The binder covers a patch on a putative bacterial acetyltransferase where an exposed stretch of beta strand runs between two helical segments. The strand offers backbone groups and hydrophobic side chains, with charged and polar residues around it.

The target sequence: MRTILHSHSGDMAEIFQLYSEASAYQKAKKTVVVWPEFERSLVEREIREKRQWKLLIDGEIACVWAITFSDEQIWEEKDNEISLYIHRIATKPKFRGHNFVKVIVAWAKNYALETGRRFVRLDTLGNNLKLIEHYTAAGFEFLGMFNLQNTDQLPAHYQGVPACLFEIDLQKKMFSDSQVSEKPAGIT

The starting design, an 87-residue minibinder: ERLPEARIEELVEQQGQIPIAPMTPRGIDYWADRNGFSDADLREYFERLAARYGGTERLRAAYEAVRAYRRAHPELRYRRRRRRAAR

Predicted starting complex, target first:
Amino acid sequence: MRTILHSHSGDMAEIFQLYSEASAYQKAKKTVVVWPEFERSLVEREIREKRQWKLLIDGEIACVWAITFSDEQIWEEKDNEISLYIHRIATKPKFRGHNFVKVIVAWAKNYALETGRRFVRLDTLGNNLKLIEHYTAAGFEFLGMFNLQNTDQLPAHYQGVPACLFEIDLQKKMFSDSQVSEKPAGIT
Amino acid sequence: ERLPEARIEELVEQQGQIPIAPMTPRGIDYWADRNGFSDADLREYFERLAARYGGTERLRAAYEAVRAYRRAHPELRYRRRRRRAAR
Repeated sequence: MRTILHSHSGDMAEIFQLYSEASAYQKAKKTVVVWPEFERSLVEREIREKRQWKLLIDGEIACVWAITFSDEQIWEEKDNEISLYIHRIATKPKFRGHNFVKVIVAWAKNYALETGRRFVRLDTLGNNLKLIEHYTAAGFEFLGMFNLQNTDQLPAHYQGVPACLFEIDLQKKMFSDSQVSEKPAGIT
Repeated sequence: ERLPEARIEELVEQQGQIPIAPMTPRGIDYWADRNGFSDADLREYFERLAARYGGTERLRAAYEAVRAYRRAHPELRYRRRRRRAAR
């Protein structure tokens, strides 16, 4: 049985275990991006503000992600008050290969509508065509790859790496989410 | 005003031919606007990209689709410029 819920403070240890496993996977695969150790206060704030989410499969955490409602450092003038941004999708290793990006995208579209938002957005780092195709197959429009102007207030893994920006505009067209295959998390 | 040639060359080297292939005309328009491209800069970018990596027919078609998109949406270019100038 699949259920999506807010993460709670009792989930902190498992959330950081998932981040550590994602980082280890990135190192083993020698990806352009390797997640740093994130601050615990970051996740504590997300939980307090009800922005940290978990997917349960038969009561077990299979995947976690966070959302924000602003992202001026990456999206600059395109950032607005009617956007929802998805960050740090981390899948438990035993569940890798499931189609969780499709599940998260479907959830995010509904959540955006329920909260009066028009755009669902995310970014990935580096030039990775398979990852770009993965997100476009999930219904995102690829807006291009950008050299970020000011990364001082972003996590260290953003430094020196271009960002790929992705967007779903809920008012513009019908979305096809039936053809998404899951890949290991590469978004930041 | 035109971008420095070195800036266009940097973007050509960074992008290669792969990132353009999955982009829509709307995406390319946004990308060009955010990078400060004039219409002449964008034409030069596509020409340099094709010369360096090939794919001339595909890139020409993509460029023409962006031109068609811009003709259909002139308000987007004007609004972005007006918003910046009005500040």

None of these binders has been made or tested, so the structures and binding effects are all computed. Each step makes replacements in the parent sequence, the best binder up to that point.

## Step 1: Positions 26 and 27

Suppose R26N+G27L were introduced, where the binder's Arg26 forms salt bridges with the target's Glu141 and Glu167, and Gly27 grazes Glu141, Phe142 and Leu143. What would happen to binding?

It would probably weaken sharply. The variant has no reliable modelled placement on the target. Asparagine gives up the positive charge and leucine may crowd the strand, but their effects cannot be separated.

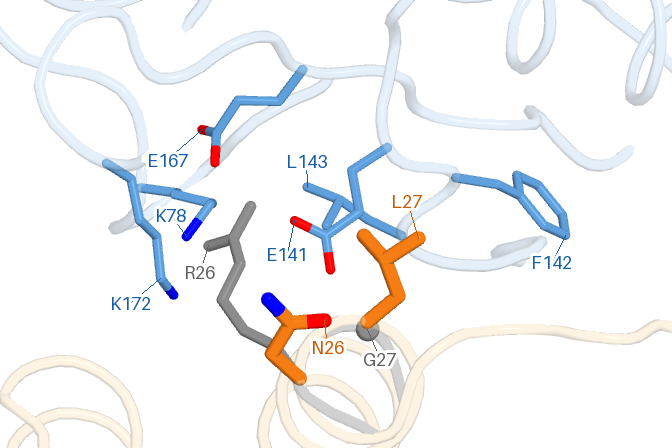
R26N+G27L laid onto the parent's pose near target Glu141, Leu143 and Glu167, with old side chains gray, new ones orange and target residues blue. Dashes in these pictures mark polar contacts in a single prediction; some don't hold up in repeat predictions, and the text doesn't count them.

## Step 2: Position 14

The binder's Gln14 rests on the target's Met145 and hydrogen-bonds to Asn147. Is binding predicted to be better with Q14R?

No, about the same. Arginine keeps both interactions, plausibly because it too has a long stem and a polar tip. The parent sequence stays.

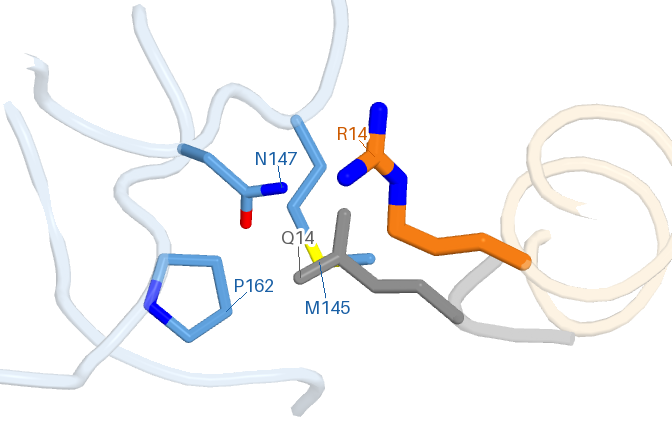
Q14R beside target Met145, Asn147 and Pro162.

## Step 3: Positions 27 and 37

The binder's Gly27 only skims the target strand, and its loop residue Phe37 has no lasting contact. What's the predicted verdict on G27A+F37L?

Favorable: stronger binding is expected, and both replacements carry forward. Ala27 packs against the target's Glu141 and Leu143, while Leu37 makes no steady contact. The binder's Pro22 stops packing on Ile132, and its Arg26 on Glu141. A methyl group may fill a small gap and steady the helix, though the gain belongs to the pair.

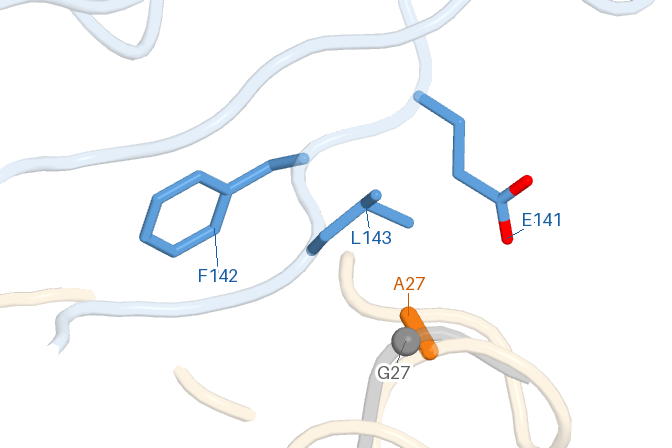
G27A beside target Glu141, Phe142 and Leu143.

## Step 4: Position 24

Suppose T24N replaced the binder's loop threonine, which both packs against and hydrogen-bonds to the target's Glu141. How would binding respond?

It would likely fall a long way. Asn24 keeps the hydrogen bond but not the packing, and the binder shifts. Its Ile18 gains contact with the target's Leu129, but Gln14 loses its bond to Asn147 and Arg26 its salt bridge to Glu167. Threonine's compact, branched shape seems to help position the binder.

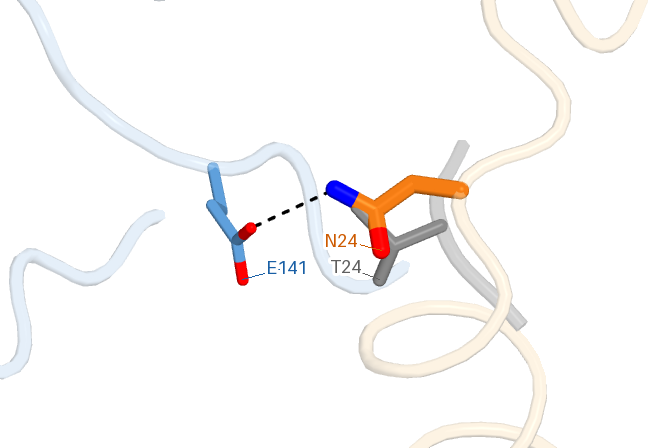
T24N beside target Glu141.

## Step 5: Position 7

Arg7, in the binder's first helix, just brushes the target's Asn147. Does the modelled binder bind better with R7E?

No, worse. Glu7 has no steady contact, and the binder's Trp31 loses its packing on the target's Gly144. Reversing the charge may disturb a helix already rich in glutamate, but the contacts do not establish a cause.

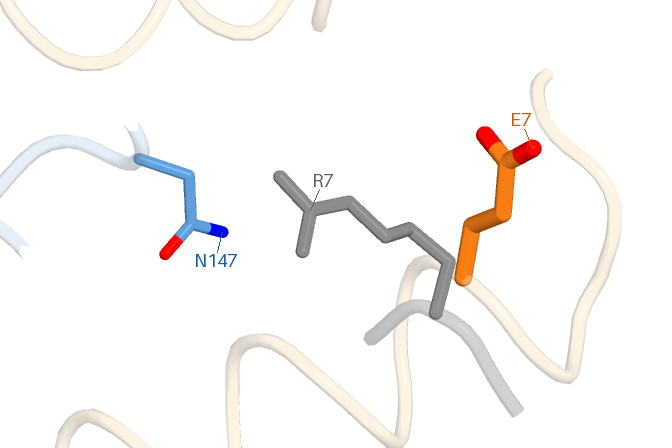
R7E near target Asn147.

## Step 6: Position 50

What's the computed verdict on A50F, at a site in the binder's fourth helix that has no regular contact with the target?

Favorable: predicted binding strengthens, and Phe50 joins the parent sequence. It does not engage the target either, but the binder's Met23 now packs on the target's Leu143. The benefit is presumably indirect, perhaps through better packing within the binder.

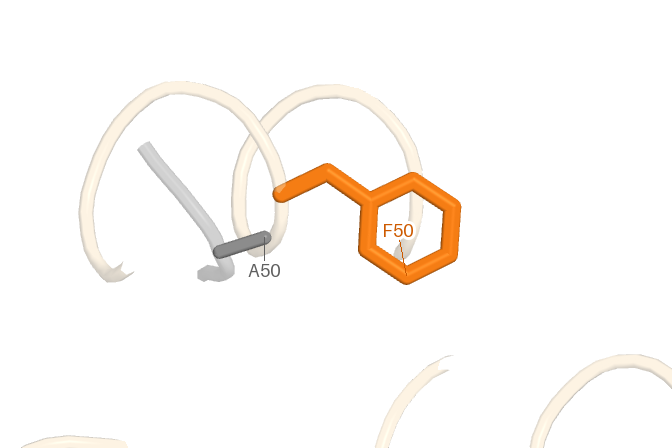
A50F, with no target residue near enough to draw.

## Step 7: Position 40

Suppose A40E were made in the same helix, at another alanine that does not engage the target. What would binding do?

Probably very little would change. Glu40 also stays clear of the interface, where its charge apparently matters little. The parent sequence keeps alanine.

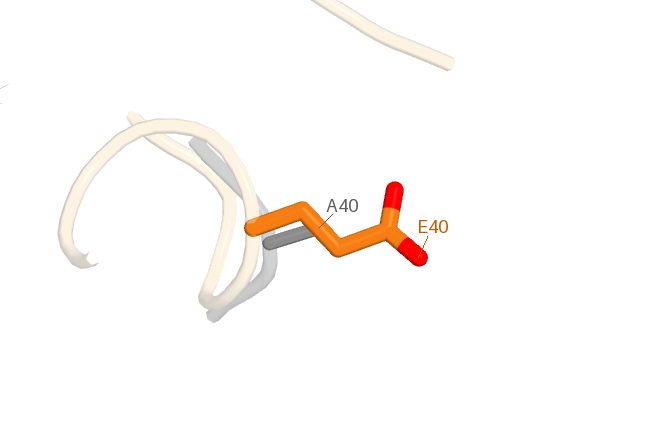
A40E, with no target residue within drawing range.

## Step 8: Position 23

The binder's loop residue Met23 lies across the target's Phe142, Leu143 and Gly144. Is M23K expected to bind better?

No, worse. Lys23 holds none of these contacts, and the binder moves. Its Pro22 picks up the target's Leu143, but Trp31 loses its hydrogen bond to the Met145 backbone. Lysine is long and flexible like methionine, yet its charged tip probably suits this nonpolar surface poorly.

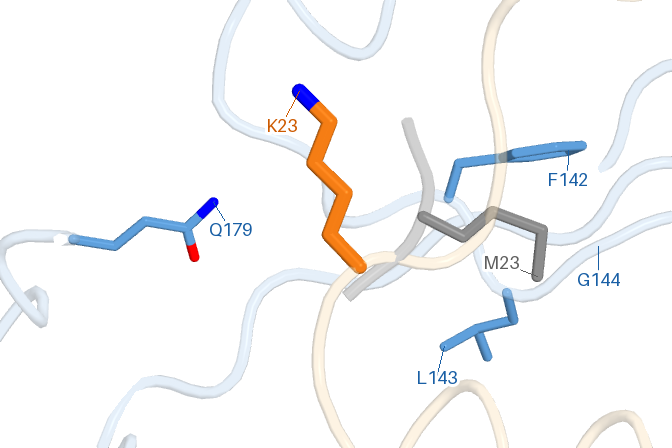
M23K beside target Phe142, Leu143 and Gly144.

## Step 9: Position 14

In the present parent sequence, Gln14 packs on the target's Met145 without a steady bond to Asn147. What's the predicted verdict on Q14R in this setting?

Unfavorable: weaker binding is expected. Arg14 touches the target's Met145 and Pro162 and hydrogen-bonds to Asn147, so the added contacts do not explain the loss. A replacement that is neutral in one background, as in step 2, can be costly in another.

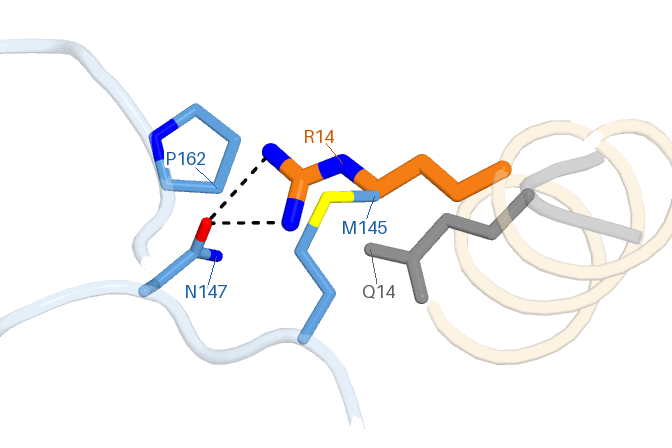
Q14R with target Met145, Asn147 and Pro162.

## Step 10: Position 17

Suppose Q17S shortened the glutamine in the binder's second helix that lightly touches the target's Asn127 and Leu129. What would happen to binding?

It would probably stay much the same. Serine brushes the same residues, suggesting that this edge position depends little on side-chain length. Gln17 is retained.

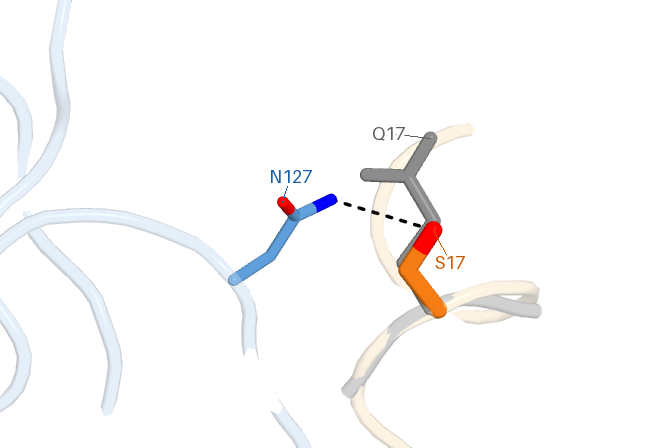
Q17S near target Asn127.

## Step 11: Positions 27 and 61

The binder's Ala27 packs on the target's Glu141 and Leu143, while Ala61, in its fifth helix, has no steady contact. Is binding predicted to improve with A27G+A61R?

No, it is much worse. Gly27 only grazes the strand, and Arg61 finds no target partner. The binder's Met23 loses Leu143, although Pro22 regains packing on Ile132 and Arg26 on Glu141. The result fits a useful role for the alanine methyl at 27, but Arg61 could also be unsettling the fold.

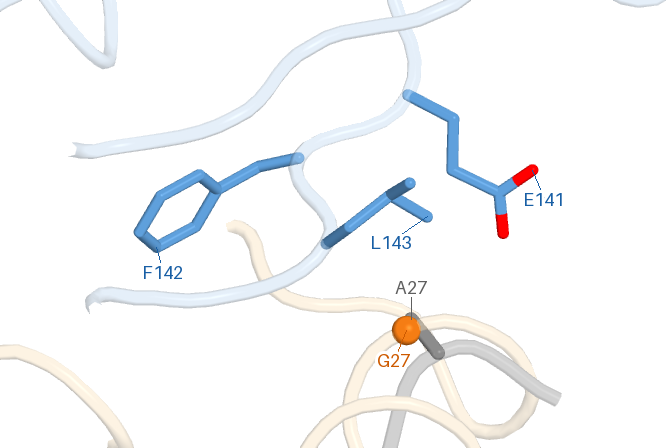
A27G beside target Glu141, Phe142 and Leu143.

## Step 12: Position 34

Arg34, in the binder's third helix, hydrogen-bonds to the target's Ile74 backbone, packs on Glu76 and Phe146, and forms a salt bridge with Glu76. What's the modelled verdict on R34K?

Unfavorable: predicted binding weakens. Lys34 pairs with Glu76 and Glu77 and still touches Phe146, but the backbone bond is gone. The binder's Tyr30 gains a hydrogen bond to Glu77, yet it and Met23 lose Leu143, and Trp31 loses Gly144. Charge alone seems insufficient: arginine's flat tip can hydrogen-bond in several directions while also packing.

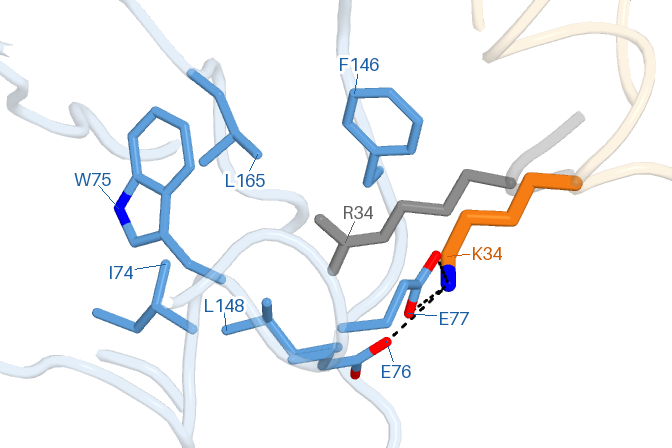
R34K among target Ile74, Glu76, Glu77 and Phe146.

## Step 13: Position 26

Suppose R26M removed the binder arginine that pairs with the target's Glu141 and Glu167 but also lies near the positive Lys78 and Lys172. How would binding change?

It would probably weaken. Met26 merely brushes Glu141, Leu143 and Lys172. The salt bridges appear to be worth more than any relief from repulsion by the lysines, which also fits the result for the asparagine-bearing variant in step 1.

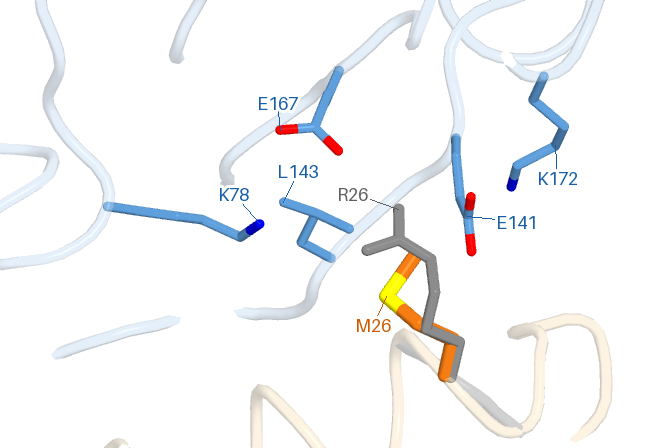
R26M among target Lys78, Glu141, Glu167 and Lys172.

## Step 14: Positions 17 and 78

The binder's Gln17 skims the target's Asn127 and Leu129, and Tyr78, in the binder's sixth helix, has no lasting contact. Does Q17R+Y78K give better predicted binding?

No, about the same. Arg17 touches the same residues just as lightly, and the new lysine has no target partner. Both sites seem peripheral, and neither replacement is kept.

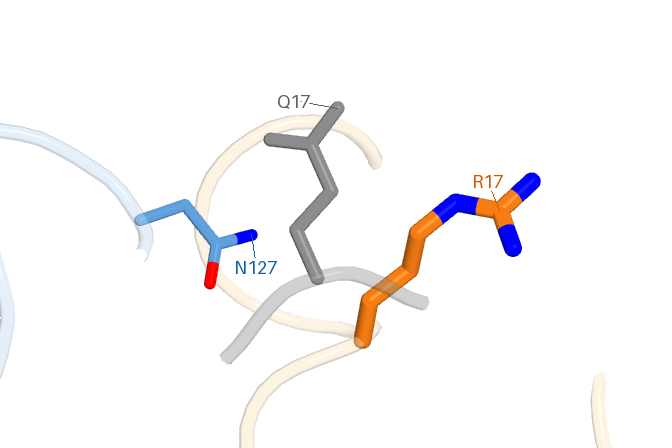
Q17R near target Asn127.

## Step 15: Position 35

What's the computed verdict on N35L, where the binder's asparagine makes only glancing contact with the target's Met145 and Phe146?

Strongly unfavorable: much weaker binding is expected. Leu35 does pack on Phe146, but the binder shifts. Its Pro19 loses the target's Leu129, and both Met23 and Trp31 lose Gly144. The new hydrophobic contact may come at the price of a good fit along the strand.

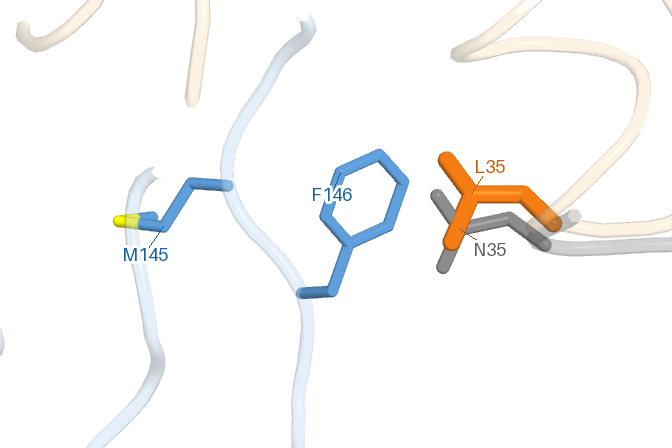
N35L beside target Met145 and Phe146.

## Step 16: Positions 10 and 87

Suppose E10P+R87Y were introduced, where the binder's Glu10 brushes the target's Asn147 and its terminal Arg87 has no steady contact. What would binding do?

It would likely weaken. Neither new residue engages the target, and the pose changes. Proline cannot donate a backbone hydrogen bond and may distort the binder's first helix, though the tyrosine cannot be ruled out as a cause.

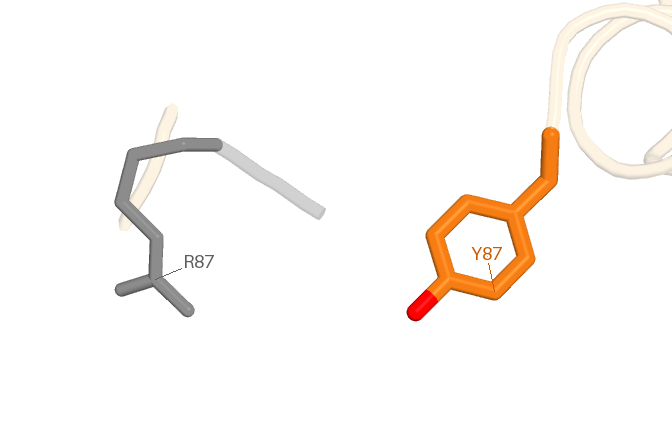
R87Y, with the old binder laid onto the new pose and no target residue near enough to draw.

## Step 17: Positions 14 and 34

The binder's Gln14 rests on the target's Met145, while Arg34 engages the Ile74 backbone, Glu76 and Phe146. Is the binder expected to bind better with Q14F+R34A?

No, far worse. Phe14 spreads over Met145, Phe146, Asn147 and Pro162, but Ala34 only grazes Lys78 and Phe146, and the binder shifts. Losing the arginine's polar anchoring is a plausible cause, given step 12, although the bulky ring may also displace the binder.

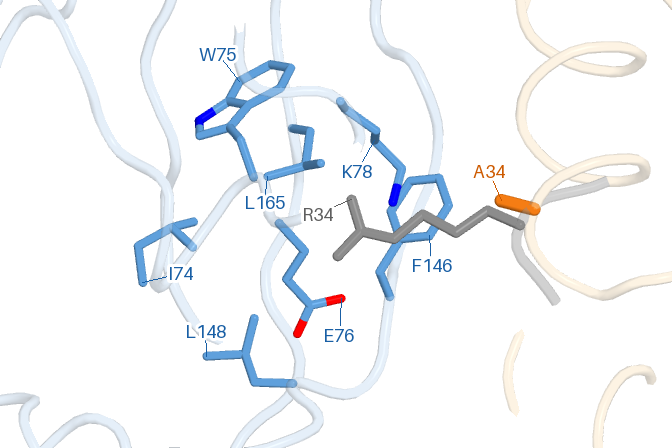
R34A near target Ile74, Glu76, Lys78 and Phe146.

## Step 18: Position 22

Pro22, in the binder's second helix, has no steady target contact in the present parent sequence. What's the predicted verdict on P22M?

Favorable: stronger binding is expected, and the replacement is kept. Met22 packs on the target's Ile132 and Glu133, probably because its longer side chain can reach that helix. The contacts nearby rearrange as well. The binder's Gln14 gains packing on Pro162 and a backbone hydrogen bond to Asn127, and Gln15 bonds to the Met145 backbone, while Ile18 gives up Asn127, Ile132 and Phe142.

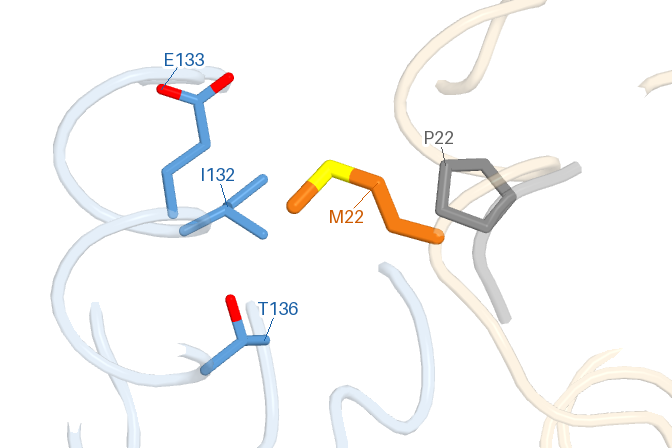
P22M beside target Ile132, Glu133 and Thr136.

## What does this target want from a binder?

The best design carries P22M+G27A+F37L+A50F. It is predicted to bind far better than the starting design, with a confidently modelled interface.

Its sequence: ERLPEARIEELVEQQGQIPIAMMTPRAIDYWADRNGLSDADLREYFERLFARYGGTERLRAAYEAVRAYRRAHPELRYRRRRRRAAR

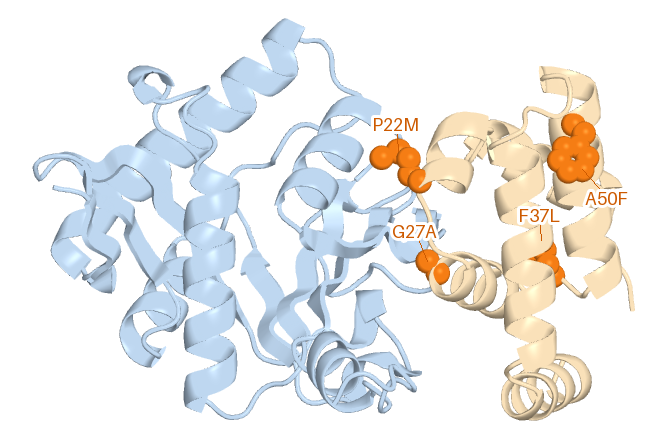
The final complex, with the target pale blue, the binder pale orange and side chains that differ from the start as orange spheres.

The predictions favor close, largely nonpolar packing along the target's strand from Phe142 to Phe146. The binder supplies this with Met23, a small Ala27, and the aromatic Tyr30 and Trp31. Its Trp31 and Gln15 also hydrogen-bond to the target's Met145 backbone, with Gln14 bonding to Asn147. Alongside, the binder's Ile18, Pro19 and Met22 cover the target helix bearing Leu129 and Ile132. Positions 15, 18, 19, 30 and 31 are never varied, so their roles rest on modelled contacts alone.

At the polar borders, the predictions favor particular shapes as well as charges: Thr24 against the target's Glu141, Arg26 between Glu141 and Glu167, and Arg34 at Glu76 and the Ile74 backbone. Binder positions 17 and 40 appear tolerant, while Phe50 suggests that residues outside the interface can still help.

They disfavor lysine at binder position 23 or 34, asparagine at 24, loss of the charge at 26, leucine at 35, glutamate at 7 and, in the later background, arginine at 14. Leucine or glycine at 27 and proline at 10 are suspect, though each enters only alongside another replacement. A new contact at one site is expected to help only if the rest of the binder stays well seated.